The target was an HTH marR-type domain-containing protein.

Target sequence: MSQYHDLLVALRKITRAIDMHSKKLAKDTGLTAPQLLVLQSVAGAKRAKPSDIARQVHLSQATITSIVDRLVRAGLVVRERNEHDRRSLEVVITEEGKRRLVDAPELLQEGFLSSFNGLADWEKSLLVSSMQKVAFMMNADNLDAAPILQVGDISDPGT

Starting binder sequence: SEDERVLISLFFNLLAFAREAGGDPEAREEAERELEESLEENEPRLSPRSTSIIRSFISFIFNQ

The predicted pose of the binder on its target:
Amino acid sequence: MSQYHDLLVALRKITRAIDMHSKKLAKDTGLTAPQLLVLQSVAGAKRAKPSDIARQVHLSQATITSIVDRLVRAGLVVRERNEHDRRSLEVVITEEGKRRLVDAPELLQEGFLSSFNGLADWEKSLLVSSMQKVAFMMNADNLDAAPILQVGDISDPGT
Amino acid sequence: SEDERVLISLFFNLLAFAREAGGDPEAREEAERELEESLEENEPRLSPRSTSIIRSFISFIFNQ
Repeated sequence: MSQYHDLLVALRKITRAIDMHSKKLAKDTGLTAPQLLVLQSVAGAKRAKPSDIARQVHLSQATITSIVDRLVRAGLVVRERNEHDRRSLEVVITEEGKRRLVDAPELLQEGFLSSFNGLADWEKSLLVSSMQKVAFMMNADNLDAAPILQVGDISDPGT
Repeated sequence: SEDERVLISLFFNLLAFAREAGGDPEAREEAERELEESLEENEPRLSPRSTSIIRSFISFIFNQ
């Protein structure tokens, strides 16, 4: 069995794991993983400013605004005025939001991060470098020019 | 480290956004824009290597 076949099997296992977890999350909670991350961030804080949520979950403030809007429409959070700064709105979890979190499965990201943190530095480097190489090879079919080392290309493909 | 945590978080957010966008060209363009904005806001917390990695993955996923 070729090493190429083994690589394809590994990639399919990764995509299947993401898909199965996303389906389970949607079935159990009706949420996507980023939406659940935001809901967890709000629940973990007494009152959450959007900027603090964005920093904690590593998304732009514009994206957090969109996600919070969806969570408000679903009745899982509300926006409340700060009594000392009425121009400032903070995000507060509702009772329905708390109930939704009780039923939520662990995010795949959380389990992965825990396992990754337990690895030796050389193992982390191997994984990161392997994924970088895979991404570069997959982009080669879409490149209209030579690899990143080409002088004079006004685009920076970041590979 | 913070670099590793941010990289992993962005990677999983990338996968989630790509899945939700599916094959819809408008949804894919929106997802790519949101991920690029998220990368830009978090770039000070990333090493140049990690920034390059996540940019390559965004390009791979959305420029098929």

Nothing was tested at the bench, and all structures and effects on binding described here were predicted by a model.

## Variant 1

After S9E, E20Q and E37K, the binder was predicted to hold the target far more loosely than its parent, the best design so far. No reliable pose emerged. Binder Ser9 had hydrogen-bonded to target His58, Gln109 and the Val57 backbone, a setting that may not accommodate a longer, charged glutamate. Binder Glu20 had rested on target Thr32, while Glu37 was peripheral.

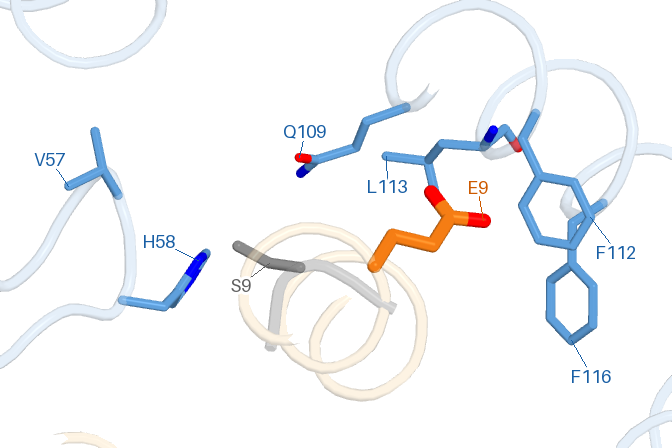
S9E laid onto the parent's pose near target Val57, His58 and Gln109, with the old side chain gray, the new one orange and target residues blue. These views use one predicted model apiece and draw its polar contacts as dashes; only those that persist from model to model count as bonds in the text.

## Variant 2

Given E2R, R19K and S38A, the variant was expected to fall far short of the parent in binding, and its placement was uncertain. Binder Arg19 had formed a salt bridge with target Asp19, which lysine could in principle preserve. Alanine lacked the hydroxyl of binder Ser38, which had hydrogen-bonded to the target's Ser60 backbone, and the binder's new Arg2 might have repelled target Arg55.

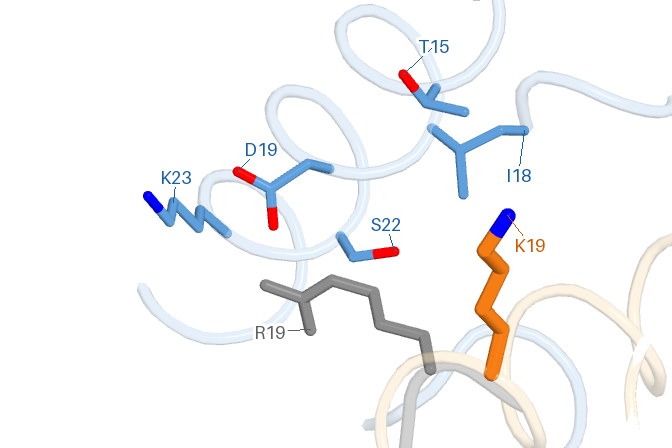
R19K laid onto the parent's pose near target Ile18, Asp19 and Ser22.

## Variant 3

For E34L, E37T and Q64L, the model expected binding to fall sharply and offered no dependable pose. Both binder glutamates had only grazed the region around target Ser60, and binder Gln64 had made no stable contact. These marginal contacts did not explain the loss.

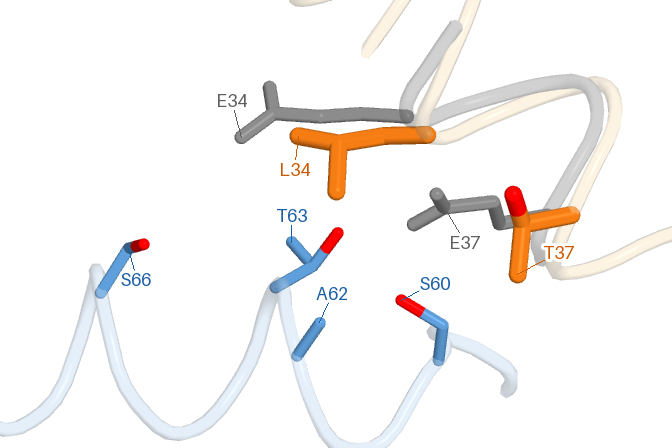
E34L and E37T laid onto the parent's pose near target Ser60, Ala62 and Thr63.

## Variant 4

In the model, R49F and S56A rendered the binder much less sticky toward the target, leaving the complex poorly defined. In the binder's third helix, Arg49 had hydrogen-bonded to target Ser129, which a phenylalanine side chain could not do. Binder Ser56 had lain against target Ala135 and bonded to Asn139 through its backbone, neither of which obviously required a hydroxyl.

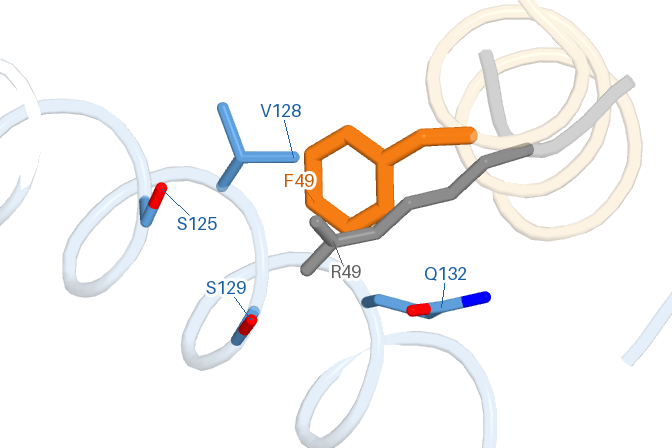
R49F laid onto the parent's pose near target Ser129 and Gln132.

## Variant 5

The computed verdict on R19Q, R45H and F60L was greatly reduced binding. Binder Gln19 exchanged the salt bridge to target Asp19 for a hydrogen bond, and binder Leu60 still met target Met138. Binder His45, however, lost arginine's hydrogen bonds to target His58 and the Arg55 backbone. Its shorter reach plausibly contributed, although binder Phe12 also left target Ile18.

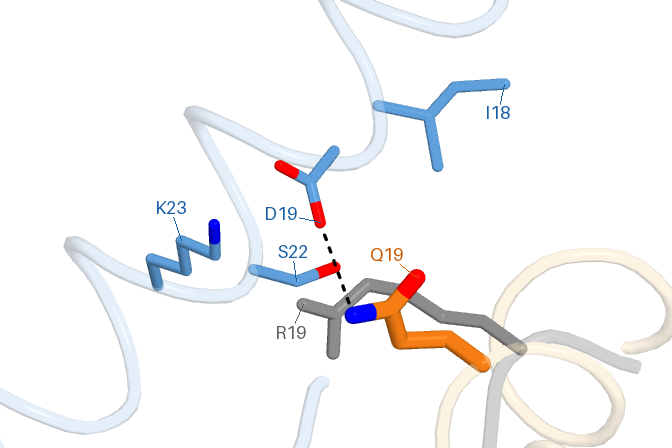
R19Q near target Asp19 and Ser22.

## Variant 6

After E2M, V6E and L15N, the modelled grip was far looser than the parent's, with no trustworthy pose. Binder Glu2 had been peripheral, but Val6 and Leu15 had packed against target His58 and Ile18, respectively. Making both polar probably weakened the first helix's hydrophobic face.

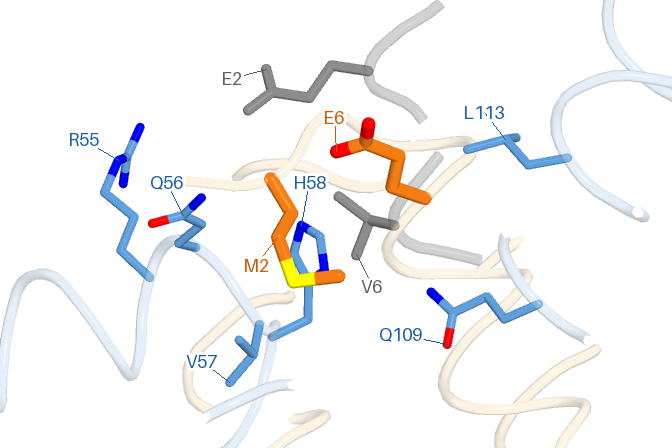
E2M and V6E laid onto the parent's pose near target Arg55 and His58.

## Variant 7

With I8T and N13I, the variant was expected to trail the parent by a wide margin, and could not be placed reliably. Threonine offered less nonpolar surface where binder Ile8 had met target Phe112 and Phe116. Isoleucine lacked the amide of binder Asn13, which had hydrogen-bonded to the target's Val57 backbone. Either loss could have mattered.

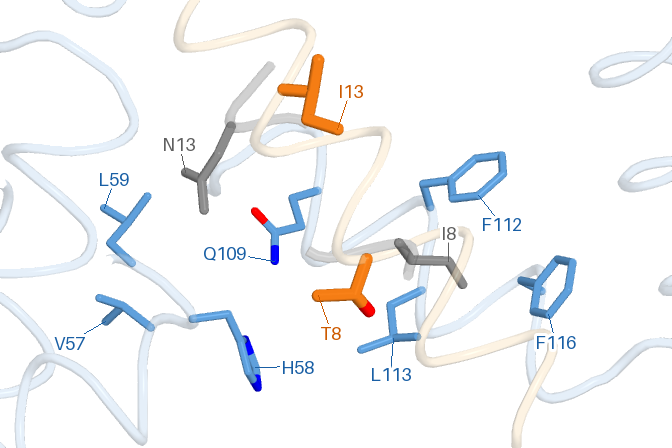
I8T and N13I laid onto the parent's pose near target Val57, Leu59, Phe112 and Phe116.

## Variant 8

For F17H and R19M, predicted binding dropped steeply, and the pose was unresolved. Binder Phe17 had packed against target Pro34, Leu59 and Thr63, a largely nonpolar patch probably ill suited to histidine. Methionine at binder position 19 could form neither a salt bridge nor a strong hydrogen bond with target Asp19.

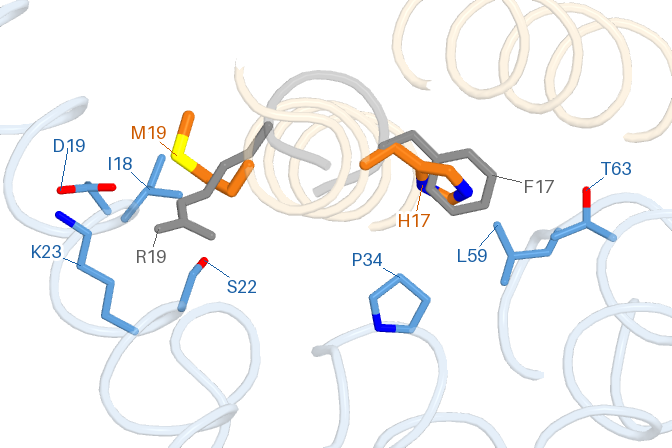
R19M and F17H near target Asp19, Pro34, Leu59 and Thr63.

## Variant 9

Together, E4A, A16D and E41M made the binder less sticky in the model. Binder Ala4 and Asp16 retained contact with target Phe116 and Pro34, respectively, although aspartate brought charge against a nonpolar ring. Binder Met41 packed against target Ala54, Leu59 and Ser60 but surrendered glutamate's hydrogen bond to the Gln61 backbone. Binder Ser9 also lost its bond to target Gln109. The added packing apparently did not compensate.

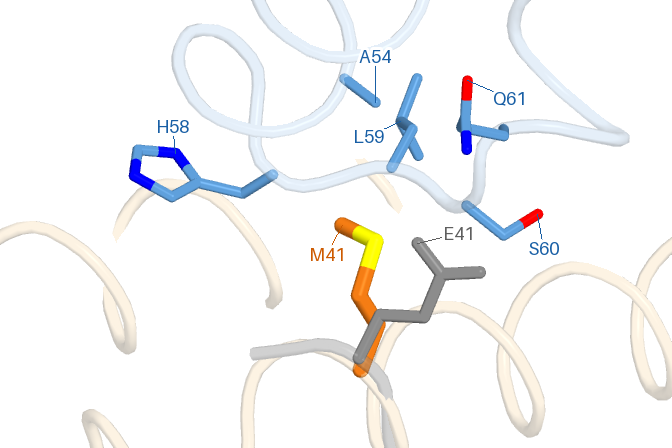
E41M near target Ala54, Leu59, Ser60 and Gln61.

## Variant 10

The predicted result of A16Q, R19H and S56A was improved binding. Binder Gln16 extended beyond target Pro34 to Ile18 and Ala33. Binder His19 replaced the salt bridge to target Asp19 with a hydrogen bond and packed against Ile18, while binder Ala56 stayed against target Ala135. Elsewhere, binder Leu10 and Phe11 gained packing on target His58 and Met131, respectively, though some hydrogen bonds disappeared. Broader packing may have explained the gain, but no change was isolated. All three were carried forward into the new parent.

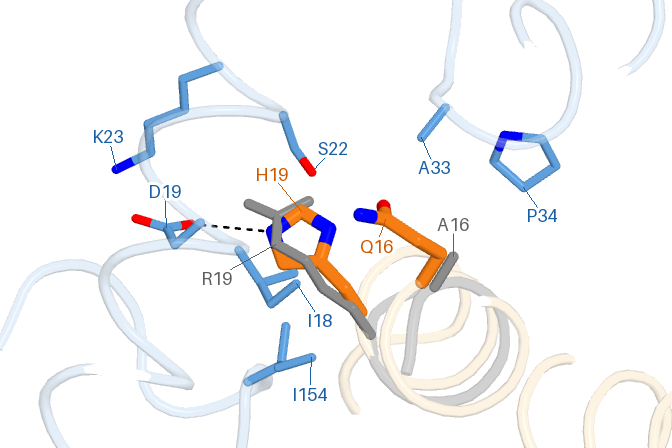
R19H and A16Q near target Ile18, Asp19, Ala33 and Pro34.

## Variant 11

After S9Q and E41L, the binder was predicted to hold on much more loosely than the new parent. Binder Gln9 packed against target His58 and Gln109 but lost serine's hydrogen bond to His58. Binder Leu41 could not bond to the target's Gln61 backbone, and binder Ser38 lost its hold on target Leu59 and Ser60. New contacts elsewhere apparently failed to offset the disruption along this target loop.

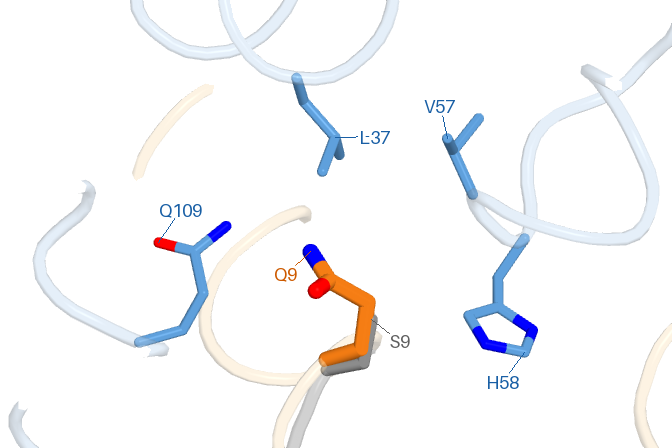
S9Q near target Val57, His58 and Gln109.

## Variant 12

Given R5E and E20D, the variant was expected to surpass the parent in binding. Binder Glu5 packed against target Leu113, whereas arginine had made no lasting contact. The shorter binder Asp20 merely brushed target Thr32, on which glutamate had rested. With a few other contacts also lost, the interface did not clearly explain the gain. Both changes were retained in the next parent.

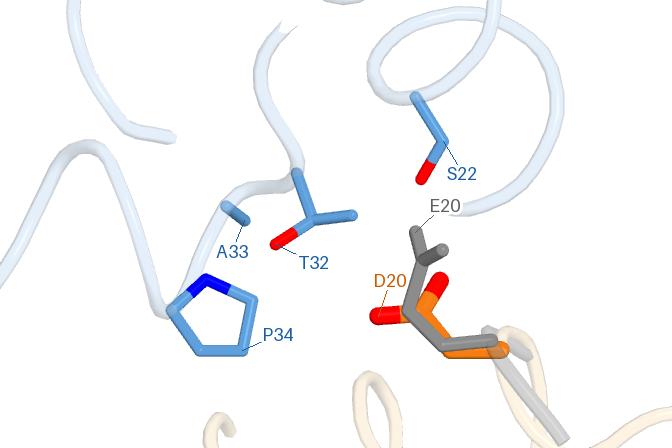
E20D near target Ser22, Thr32 and Pro34.

## Variant 13

For F12S and R49S, the model expected binding to fall heavily and found no convincing pose. Binder Phe12 had packed against target Leu108, Gln109 and Phe112, while binder Arg49 had hydrogen-bonded to target Ser129 and Gln132. Serine was probably too small for either role.

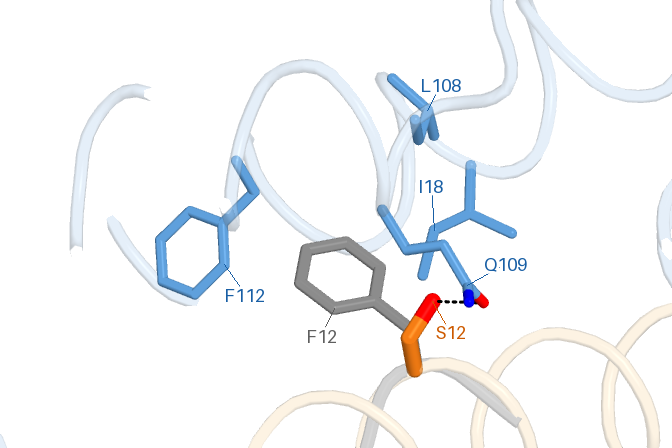
F12S near target Leu108, Gln109 and Phe112.

## Variant 14

In the prediction, F17H and E34D left the binder far less sticky. Binder His17 only skimmed target Leu59, giving up phenylalanine's packing there and against Pro34 and Thr63. Binder position 34 remained peripheral, making F17H the likelier cause. Binder Leu10 also parted from target His58.

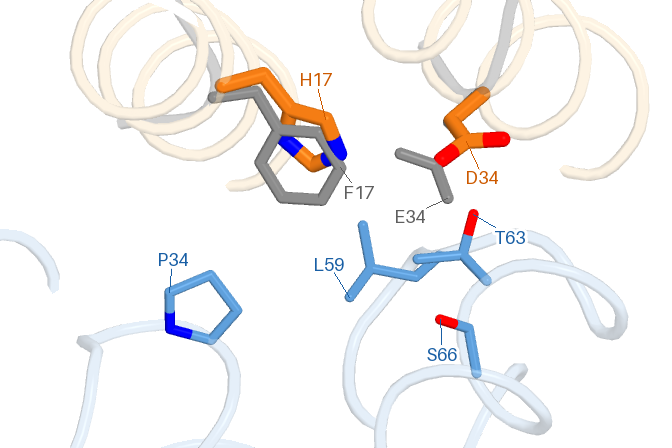
F17H and E34D near target Pro34, Leu59 and Thr63.

## Variant 15

The model's verdict on R49H and I53V was markedly reduced binding. Binder His49 lost arginine's hydrogen bonds to target Ser129 and Gln132, and the smaller binder Val53 kept contact with target Gln132 but not Met131. Binder Ala56 also lost its backbone bond to target Asn139. Shortening both side chains may have loosened the third helix's fit.

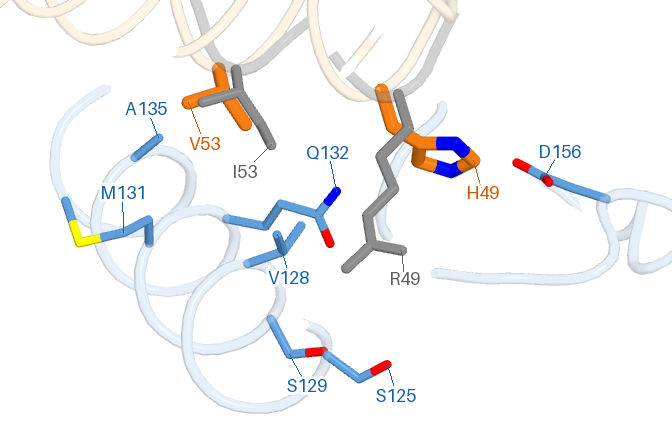
R49H and I53V near target Ser129, Met131 and Gln132.

## Variant 16

After L7F, F12L and F17H, the computed hold was much weaker than the parent's, and the pose was doubtful. Phenylalanine added bulk where binder Leu7 had met target Val128. The other changes removed the binder's phenyl rings from beside target Phe112 and Pro34, plausibly weakening both patches at once.

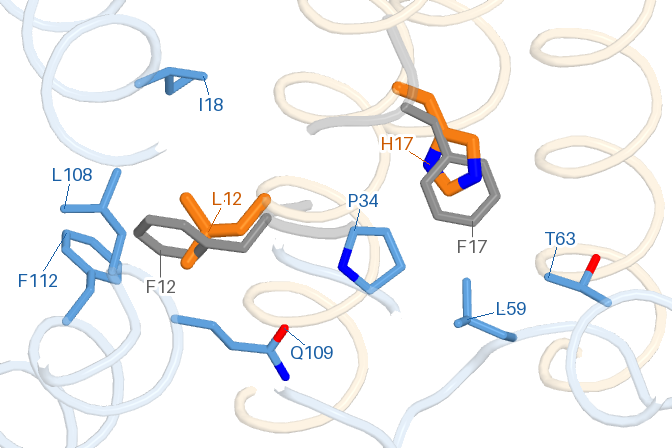
F12L and F17H near target Pro34, Leu59, Leu108 and Phe112.

## Variant 17

With V6K and L15M, the variant was expected to bind far less well than the parent, and no secure pose was found. Lysine introduced charge where binder Val6 had packed against target His58. Methionine kept binder position 15 nonpolar but may have fitted target Ile18 less snugly than leucine. Their contributions could not be separated.

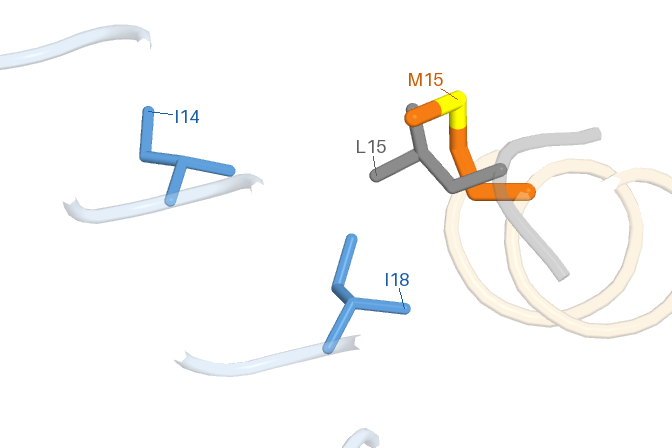
L15M near target Ile14 and Ile18.

## The resulting design

Variant 12 was the best design overall, carrying R5E, A16Q, R19H, E20D and S56A. Its interface was modelled with confidence, and its predicted binding far exceeded that of the starting design.

Final binder sequence: SEDEEVLISLFFNLLQFAHDAGGDPEAREEAERELEESLEENEPRLSPRSTSIIRAFISFIFNQ

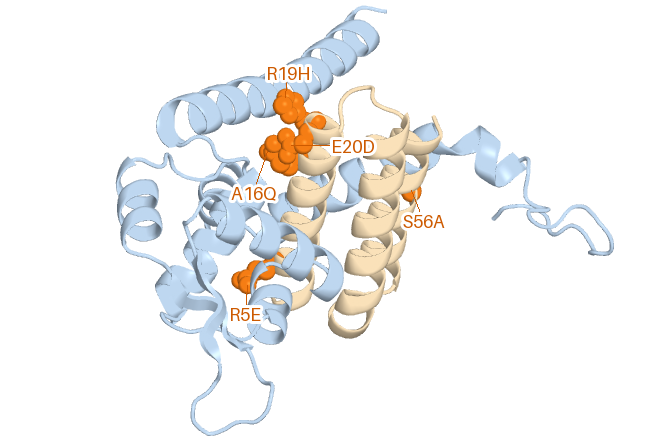
The final complex, with the target pale blue, the binder pale orange and side chains that differ from the start shown as orange spheres.

Because changes always came in groups, preferences at individual positions remained inferences. The predictions favored a nonpolar face on the binder's first helix: Val6 against target His58, Ile8 and Phe12 around target Phe112, Leu15 against target Ile18, and Phe17 against target Pro34, Leu59 and Thr63. They also accommodated binder Gln16 beside target Pro34 and binder His19 at target Asp19, where a salt bridge appeared dispensable.

Along the target stretch from Arg55 to Gln61, the predictions favored hydrogen-bonding side chains at binder Ser9, Asn13, Ser38, Glu41 and Arg45. On the third helix, they favored the long, polar Arg49 reaching target Ser129 and Gln132, with binder Ile53, Ala56, Phe57 and Phe60 covering the target surface from Met131 to Met138. They argued against shrinking or charging the nonpolar anchors, placing histidine at binder position 17, shortening the arginines at binder positions 45 and 49, and trading hydrogen bonds near the target's His58 loop for hydrophobic bulk.